# Fitting a minibinder to a GCN5-related N-acetyltransferase

This site on a GCN5-related N-acetyltransferase from Verrucomicrobiota poses a mixed chemical problem. Aromatic rings and small nonpolar side chains lie among acids, arginines and threonines, so a binder must bury greasy surface without stranding the polar groups beside it.

Our starting point is a helical minibinder of 93 residues. Each variant is compared with the reference, meaning the best design so far. All structures and effects come from computational prediction rather than measurement.

Target sequence: MQFTLRPATAGDYAWLWELKRLTMRAYVEQTWGLWDEAAQEAFFRRSYRSDTVQLVLVNGQNAGLLHVERERSDLFLANIQIHPTFQNRGLGSAVIRTVLESAQALQLPVRLQVLQVNHAAQQLYLRLGFVVATQTPTHVVMRWMPPVA

Starting binder: MDEEIKKLVDEIVELVEEIREKKYGPKFKKMSKKQKEKFKEKLKKFIEEHEESGNMEQFEQDLFFELIKILREEGMEDLLEVIYEVLDEELNE

The two are predicted to dock like this:
Amino acid sequence: MQFTLRPATAGDYAWLWELKRLTMRAYVEQTWGLWDEAAQEAFFRRSYRSDTVQLVLVNGQNAGLLHVERERSDLFLANIQIHPTFQNRGLGSAVIRTVLESAQALQLPVRLQVLQVNHAAQQLYLRLGFVVATQTPTHVVMRWMPPVA
Amino acid sequence: MDEEIKKLVDEIVELVEEIREKKYGPKFKKMSKKQKEKFKEKLKKFIEEHEESGNMEQFEQDLFFELIKILREEGMEDLLEVIYEVLDEELNE
Repeated sequence: MQFTLRPATAGDYAWLWELKRLTMRAYVEQTWGLWDEAAQEAFFRRSYRSDTVQLVLVNGQNAGLLHVERERSDLFLANIQIHPTFQNRGLGSAVIRTVLESAQALQLPVRLQVLQVNHAAQQLYLRLGFVVATQTPTHVVMRWMPPVA
Repeated sequence: MDEEIKKLVDEIVELVEEIREKKYGPKFKKMSKKQKEKFKEKLKKFIEEHEESGNMEQFEQDLFFELIKILREEGMEDLLEVIYEVLDEELNE
């Protein structure tokens, strides 16, 4: 599935906030017992000011969010969310594969964490070659290692 | 590492006490020793279990929501309004 990436701008805020509400609310409720709208938006607003937040576009339409941070010894896949309209079409896999291709070029591992209750995302990451590194009561920490060049 | 975690836990508990004092005013009563130790143990366990799980921003967010969960479990949910006001003011600046 073809897509493009562009940096988020101030004008994208409302769409990206709604995307988080649509894709994460149920998982957050399952994990912490409630969805705290004010706190969730406050933390979202903090992270939105990052220069590394990108929109995923399909045919010019907003389709998702990608957020990758370069850490000292790896890439941290901080956030990936696909709008429900574009889910189950291989878009998530395609977006993550571009991150893995970049990581391979850099010879850096990719690390992420995913909520314990988000089984669909965990299965996707396993299929893409991530392995479980460790677990916490709330999250599964997963890592992808670049093939030796 | 244990010393850094203990310092963080102590600071969070003291902040909660300050919020309780602000909320209750003249009727303020400190948490009992037993309640305080239970609160600290829940926080310490969470911090130790998440120490290596994400980046600092994600950890701070997860810790905040765990704190909210612990406050509700310990019967202190009436503090949440004050906590949200403080959070909103800090992040809107």

## E57K+E60Q+E66D

The binder's E60, in helix 3, forms a salt bridge with target R46. Loop residue E57 grazes target R46 and S47, while E66 brushes target W32.

Together, the edits are predicted to diminish binding, and the model cannot place the variant reliably. Losing the salt bridge is a plausible cause, though any of the edits could contribute.

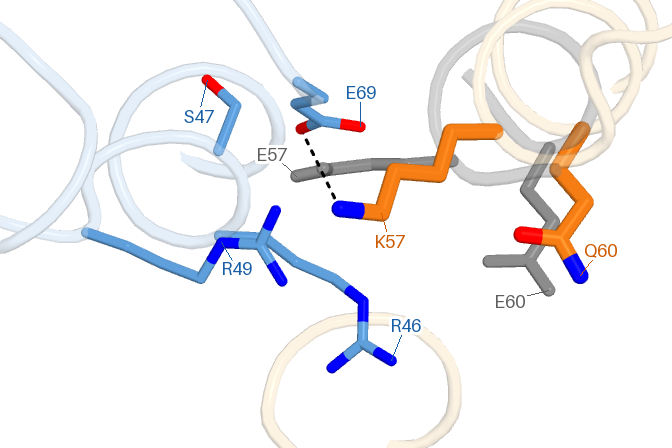
E57K and E60Q near target R46, S47 and E69, with old side chains gray, new ones orange and target residues blue. These views use one predicted model apiece and draw its polar contacts as dashes; the text counts only contacts that most of the models share.

## H50F+N55M+D62T

H50, in binder helix 2, hydrogen-bonds to target T136 and T138. Loop residue N55 rests against target F76, and D62 hydrogen-bonds to target Q113.

Predicted binding is essentially unchanged, so the reference stays. F50 lies against target T136, M55 meets Q113, H139 and V141, and T62 makes only glancing contact. Binder E57 also finds a salt bridge with target R111. These gains may offset the lost hydrogen bonds.

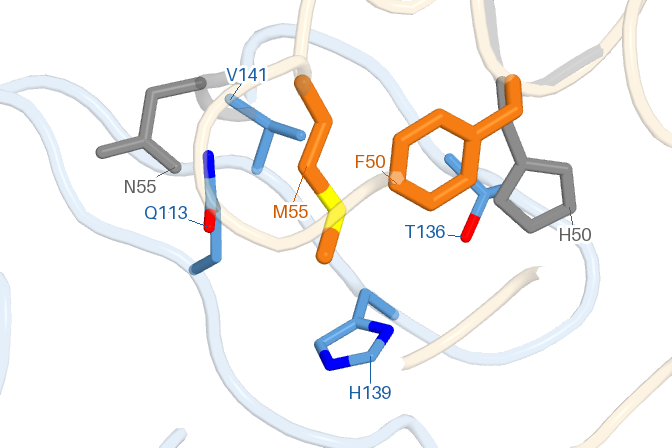
N55M and H50F in overlay, with target Q113, T136, H139 and V141.

## H50R+Q58I

Here H50, the partner of target T136 and T138, becomes arginine. Q58, a loop residue that skims target A78 and Q113, becomes isoleucine.

The pair is predicted to diminish binding and yields no dependable pose. A flexible, charged arginine may be a poor substitute for a ring beside the threonines, but neither edit is tested alone.

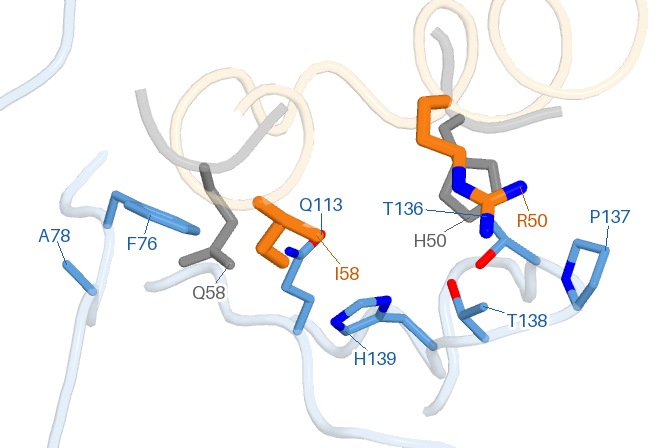
Q58I and H50R in overlay, near target Q113, T136, T138 and H139.

## G54A+E57I

Both edits fall in the binder loop between helices 2 and 3. The backbone of G54 hydrogen-bonds to target R111 and Q113, while E57 lies at the edge of target R46 and S47.

Diminished binding is the prediction, with the binder's placement uncertain. Glycine allows backbone angles that alanine resists, so the loop may be strained, although isoleucine could also be responsible.

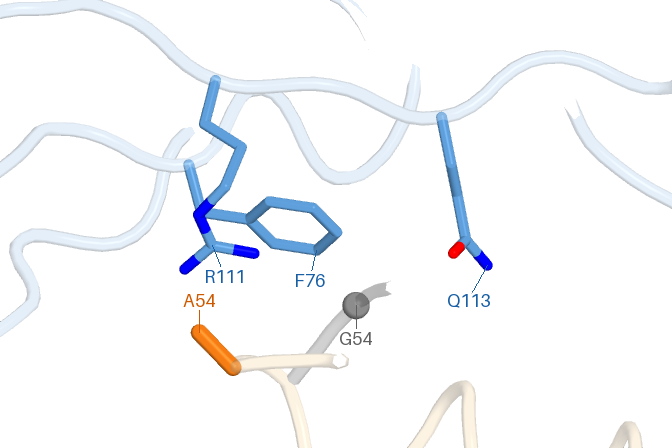
G54A in overlay, beside target F76, R111 and Q113.

## S53N+F65W+L91I

F65, in binder helix 3, nestles among target W32, A39, Q40 and F43. S53 hydrogen-bonds to target Q113, and L91, in helix 4, touches target A42.

This combination is predicted to diminish binding, and no clear pose emerges. Tryptophan may be too large for the space phenylalanine fills, but the other edits cloud that inference.

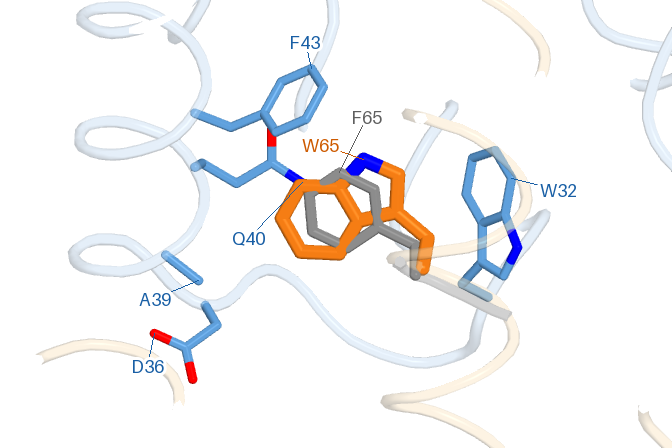
F65W among target W32, A39, Q40 and F43.

## Q58I+E66L

Two lightly engaged binder residues turn hydrophobic: Q58, near target A78 and Q113, and E66, near target W32.

Binding is expected to stay about level, and the reference is retained. The pose shifts, bringing I58 against target Q113, T136 and H139, while L66 still only brushes W32. Binder H50 loses its threonine hydrogen bonds as D62 gains one to target T138. Since Q58I is tolerated here, H50R becomes the likelier culprit in their earlier pairing.

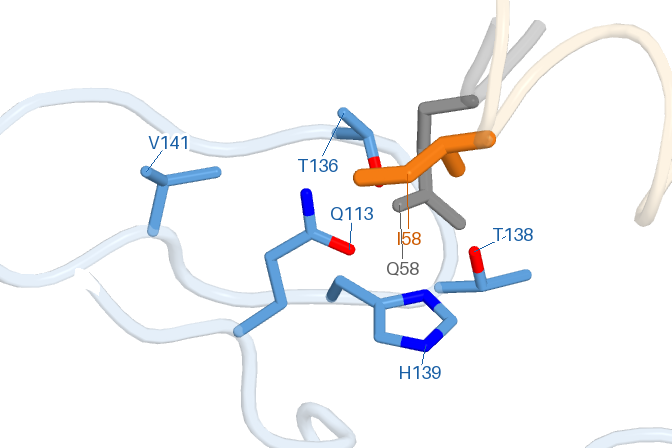
Q58I in overlay, with target Q113, T136 and H139.

## D62Q+E66R

These edits remove two acids from binder helix 3. D62 hydrogen-bonds to target Q113, and E66 sits on the fringe of target W32.

The model predicts diminished binding and settles on no convincing arrangement. Both charges were removed in earlier variants without a net penalty, so the longer glutamine or the added positive charge may be the problem.

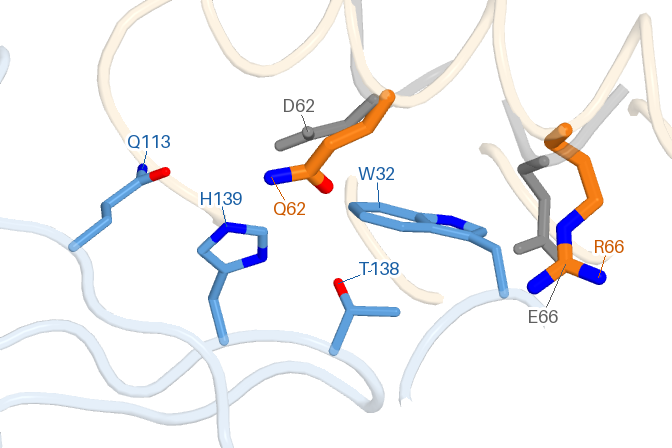
D62Q and E66R near target W32, Q113, T138 and H139.

## Q58Y+D62S+L91V

Binder Q58, which grazes target A78 and Q113, gains a ring. D62, bonded to target Q113, and L91, against target A42, both shrink.

The edits are predicted to diminish binding, leaving the pose unresolved. Both β-branched replacements for L91 have appeared in weaker variants, perhaps because such residues suit helices less well, but neither came alone.

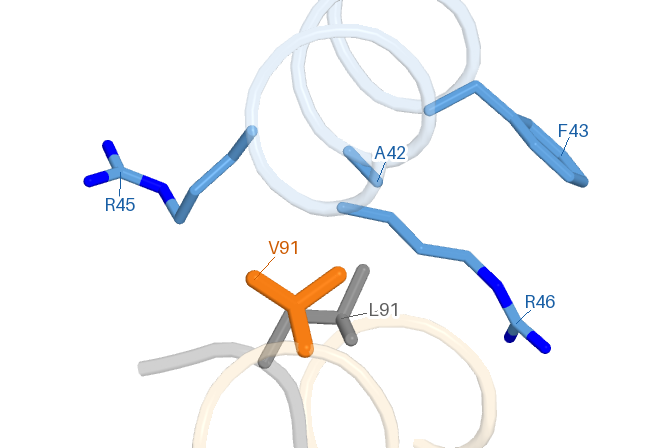
L91V beside target A42, F43, R45 and R46.

## H50Y+I68M

H50 touches target T136 and hydrogen-bonds to it and T138. I68, in binder helix 3, has no persistent target contact.

This pair is predicted to boost binding and becomes the reference. Y50 lies against target T136 and P137, and binder F46 joins it at the proline. In the loop, N55 now hydrogen-bonds to target Q113 as G54 lets go.

Aromatic rings often stack well on proline, which makes tyrosine the likelier contributor. M68 still lacks a consistent contact, though an indirect effect is possible.

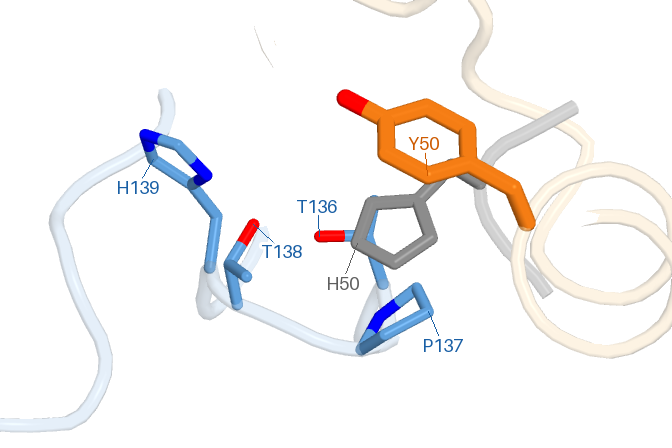
H50Y beside target T136, P137 and T138.

## F65M+L80S

F65 occupies the patch formed by target W32, A39, Q40 and F43. L80, in binder helix 4, makes no lasting contact with the target.

Predicted binding diminishes. M65 keeps target W32 and F43 but loses A39 and Q40, and binder Y84 no longer rests against target D36. Methionine probably fills the patch less fully than a flat ring. S80 remains away from the target, but might loosen the binder's own fold.

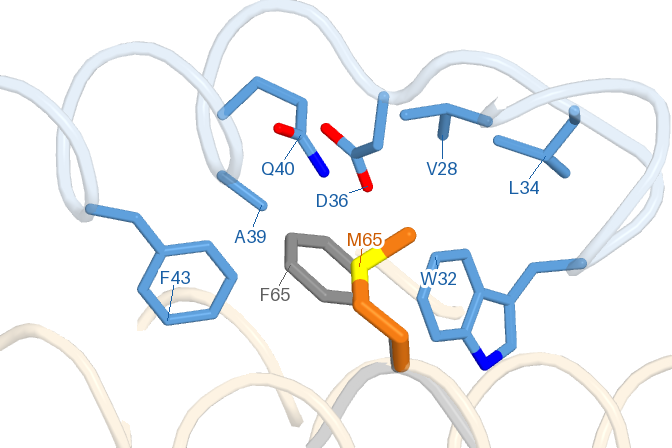
F65M among target W32, A39, Q40 and F43.

## E57K+R72K+Y84I

In the current reference, E57 touches target F76 and pairs with R111, but also sits near the like charge of target E71. Binder R72 touches target L34 and bonds to the W32 backbone. Y84 hydrogen-bonds to target D36 and contacts A39.

The trio is predicted to boost binding, and all three edits carry forward. K57 forms salt bridges with target E69 and E71 while keeping F76. K72 bonds to the target's G33 backbone, and I84 fits against D36, A38 and A39.

Turning repulsion into attraction is an appealing explanation, although the credit cannot be divided. E57K also appeared in the weaker first variant, so its companions or the surrounding pose seem to matter.

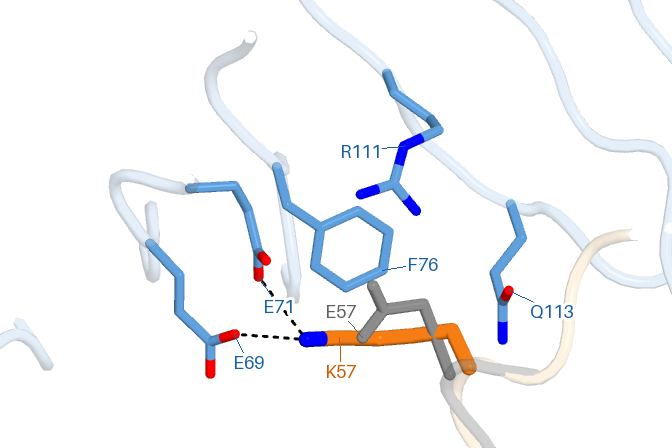
E57K with target E69, E71, F76 and R111.

## F46Y+K69R

Both edits are conservative. Binder F46, in helix 2, leans on target P137, and binder K69, in helix 3, lies along target W32.

The variant is predicted to diminish binding. Y46 keeps the proline contact and adds a hydrogen bond to target T138, while binder D62 loses its own bond to that threonine. R69 stays on target W32. The contacts offer no clear explanation for the decline.

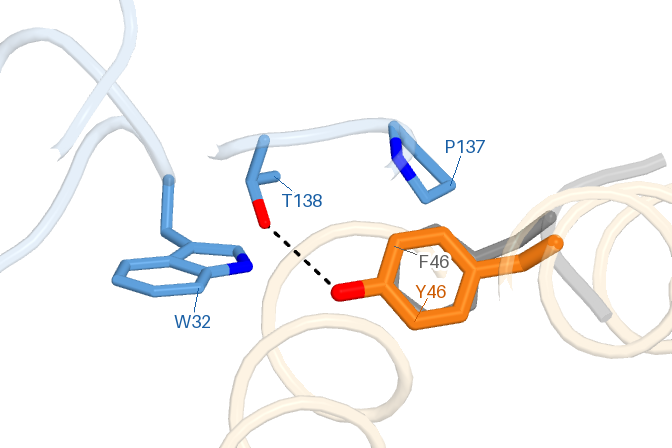
F46Y near target W32, P137 and T138.

## K57A+E66D

Binder K57 bridges target E69 and E71 and touches F76. E66 has only marginal contact with target W32.

Predicted binding diminishes sharply, and the model finds no trustworthy pose. Alanine cannot make the lysine's salt bridges, which probably matters. However, E66D was also in the first variant that lost its pose, and aspartate is a relatively poor helix former.

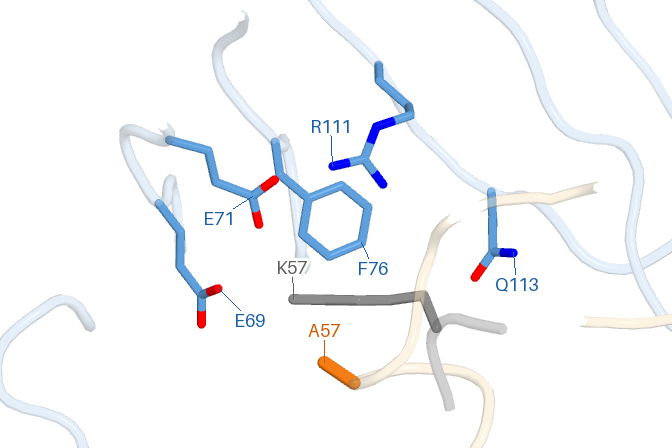
K57A in front of target E69, E71 and F76.

## E51K+N55E+E90M

Binder N55 now hydrogen-bonds to target R111 and Q113 and touches V141. E51 in helix 2 and E90 in helix 4 have no regular target partners.

A boost in binding is predicted, making this the new reference. E55 forms a salt bridge with target R111 and keeps V141, while K51 and M90 stay clear of the target. The likely reason is that R111 regains an acidic partner, a role binder E57 once filled, though the other edits may help indirectly.

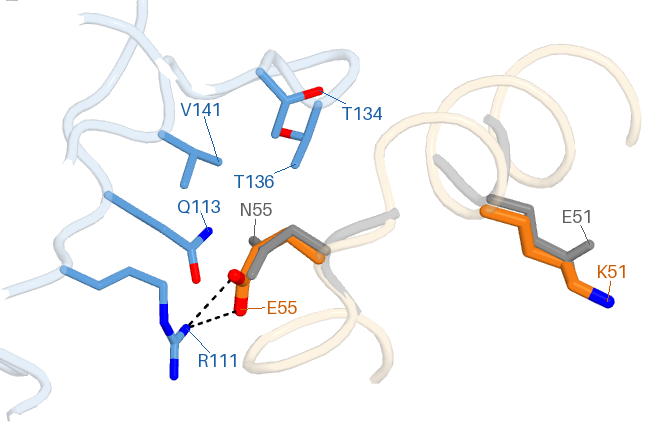
N55E and E51K, with target R111, Q113 and V141.

## S53Y+Q58N+Q61D

Binder S53 sits against target T136 and makes a backbone hydrogen bond with T134. Q58 skims target Q113 and H139, and Q61 rests on target F43.

These edits are predicted to diminish binding substantially. Y53 touches target Q135 and T136 but loses the T134 bond, N58 bonds to Q113, and D61 remains on F43. Elsewhere, binder F46 leaves target P137 and F65 leaves A39. A bulky tyrosine may unseat the binder, or aspartate may be unwelcome beside an aromatic ring.

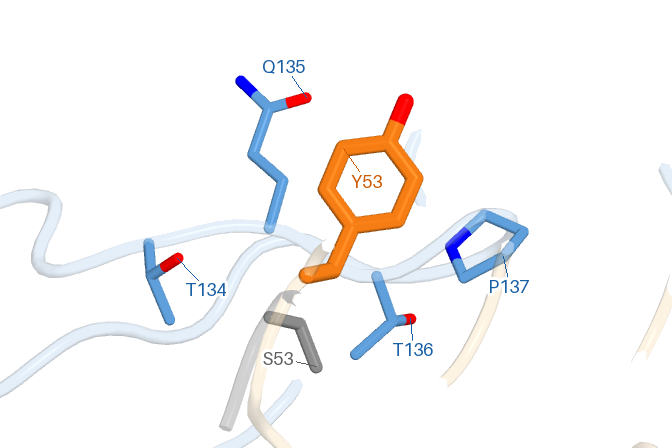
S53Y beside target T134, Q135, T136 and P137.

## E49A+L87M

E49, in binder helix 2, lies against target P137. L87, in helix 4, covers target A39 and F43.

The prediction is diminished binding. A49 hardly reaches the proline, and M87 holds no stable target contact. Binder F65 also loses target A39 and F43, and I84 loses D36. Leucine may help seat this whole hydrophobic cluster, though trimming E49 could add to the loss.

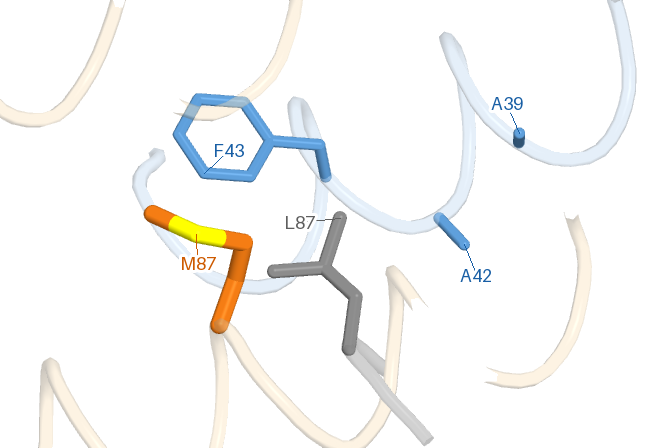
L87M near target A39, A42 and F43.

## What this target wants

The best design carries H50Y+E51K+N55E+E57K+I68M+R72K+Y84I+E90M. These edits are predicted to boost binding greatly over the start, and the interface is modelled with confidence.

Final binder: MDEEIKKLVDEIVELVEEIREKKYGPKFKKMSKKQKEKFKEKLKKFIEEYKESGEMKQFEQDLFFELMKILKEEGMEDLLEVIIEVLDEMLNE

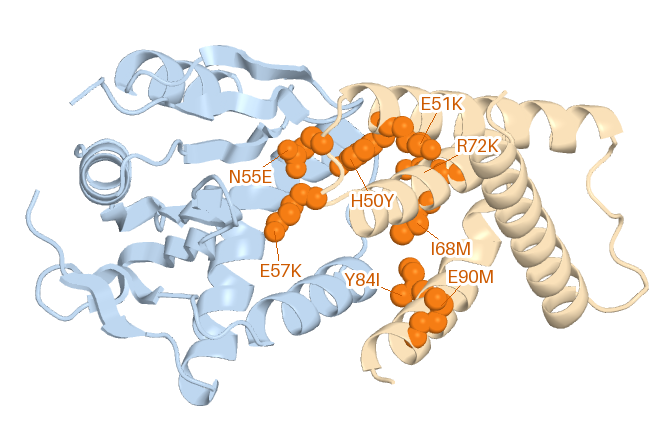
The final complex, with the target pale blue, the binder pale orange and side chains that differ from the start as orange spheres.

The predictions favor a hydrophobic center over the target's W32, A39, A42 and F43. Binder F65 fills it, supported by F64, M68, I84 and the leucines L87 and L91. At a second patch, the binder rings F46 and Y50 cover target P137, with a small S53 against T136.

Around these patches, the predictions favor matched charges. Binder E55 pairs with target R111, K57 with target E69 and E71, E60 with target R46, and D88 with target R45.

Edits to treat warily include resizing binder F65, replacing L87 or L91, enlarging S53 or G54, shortening E66, and stripping the charge from K57 or E60. Each appeared in a variant with weaker predicted binding, always alongside other edits, so these cautions remain inferences.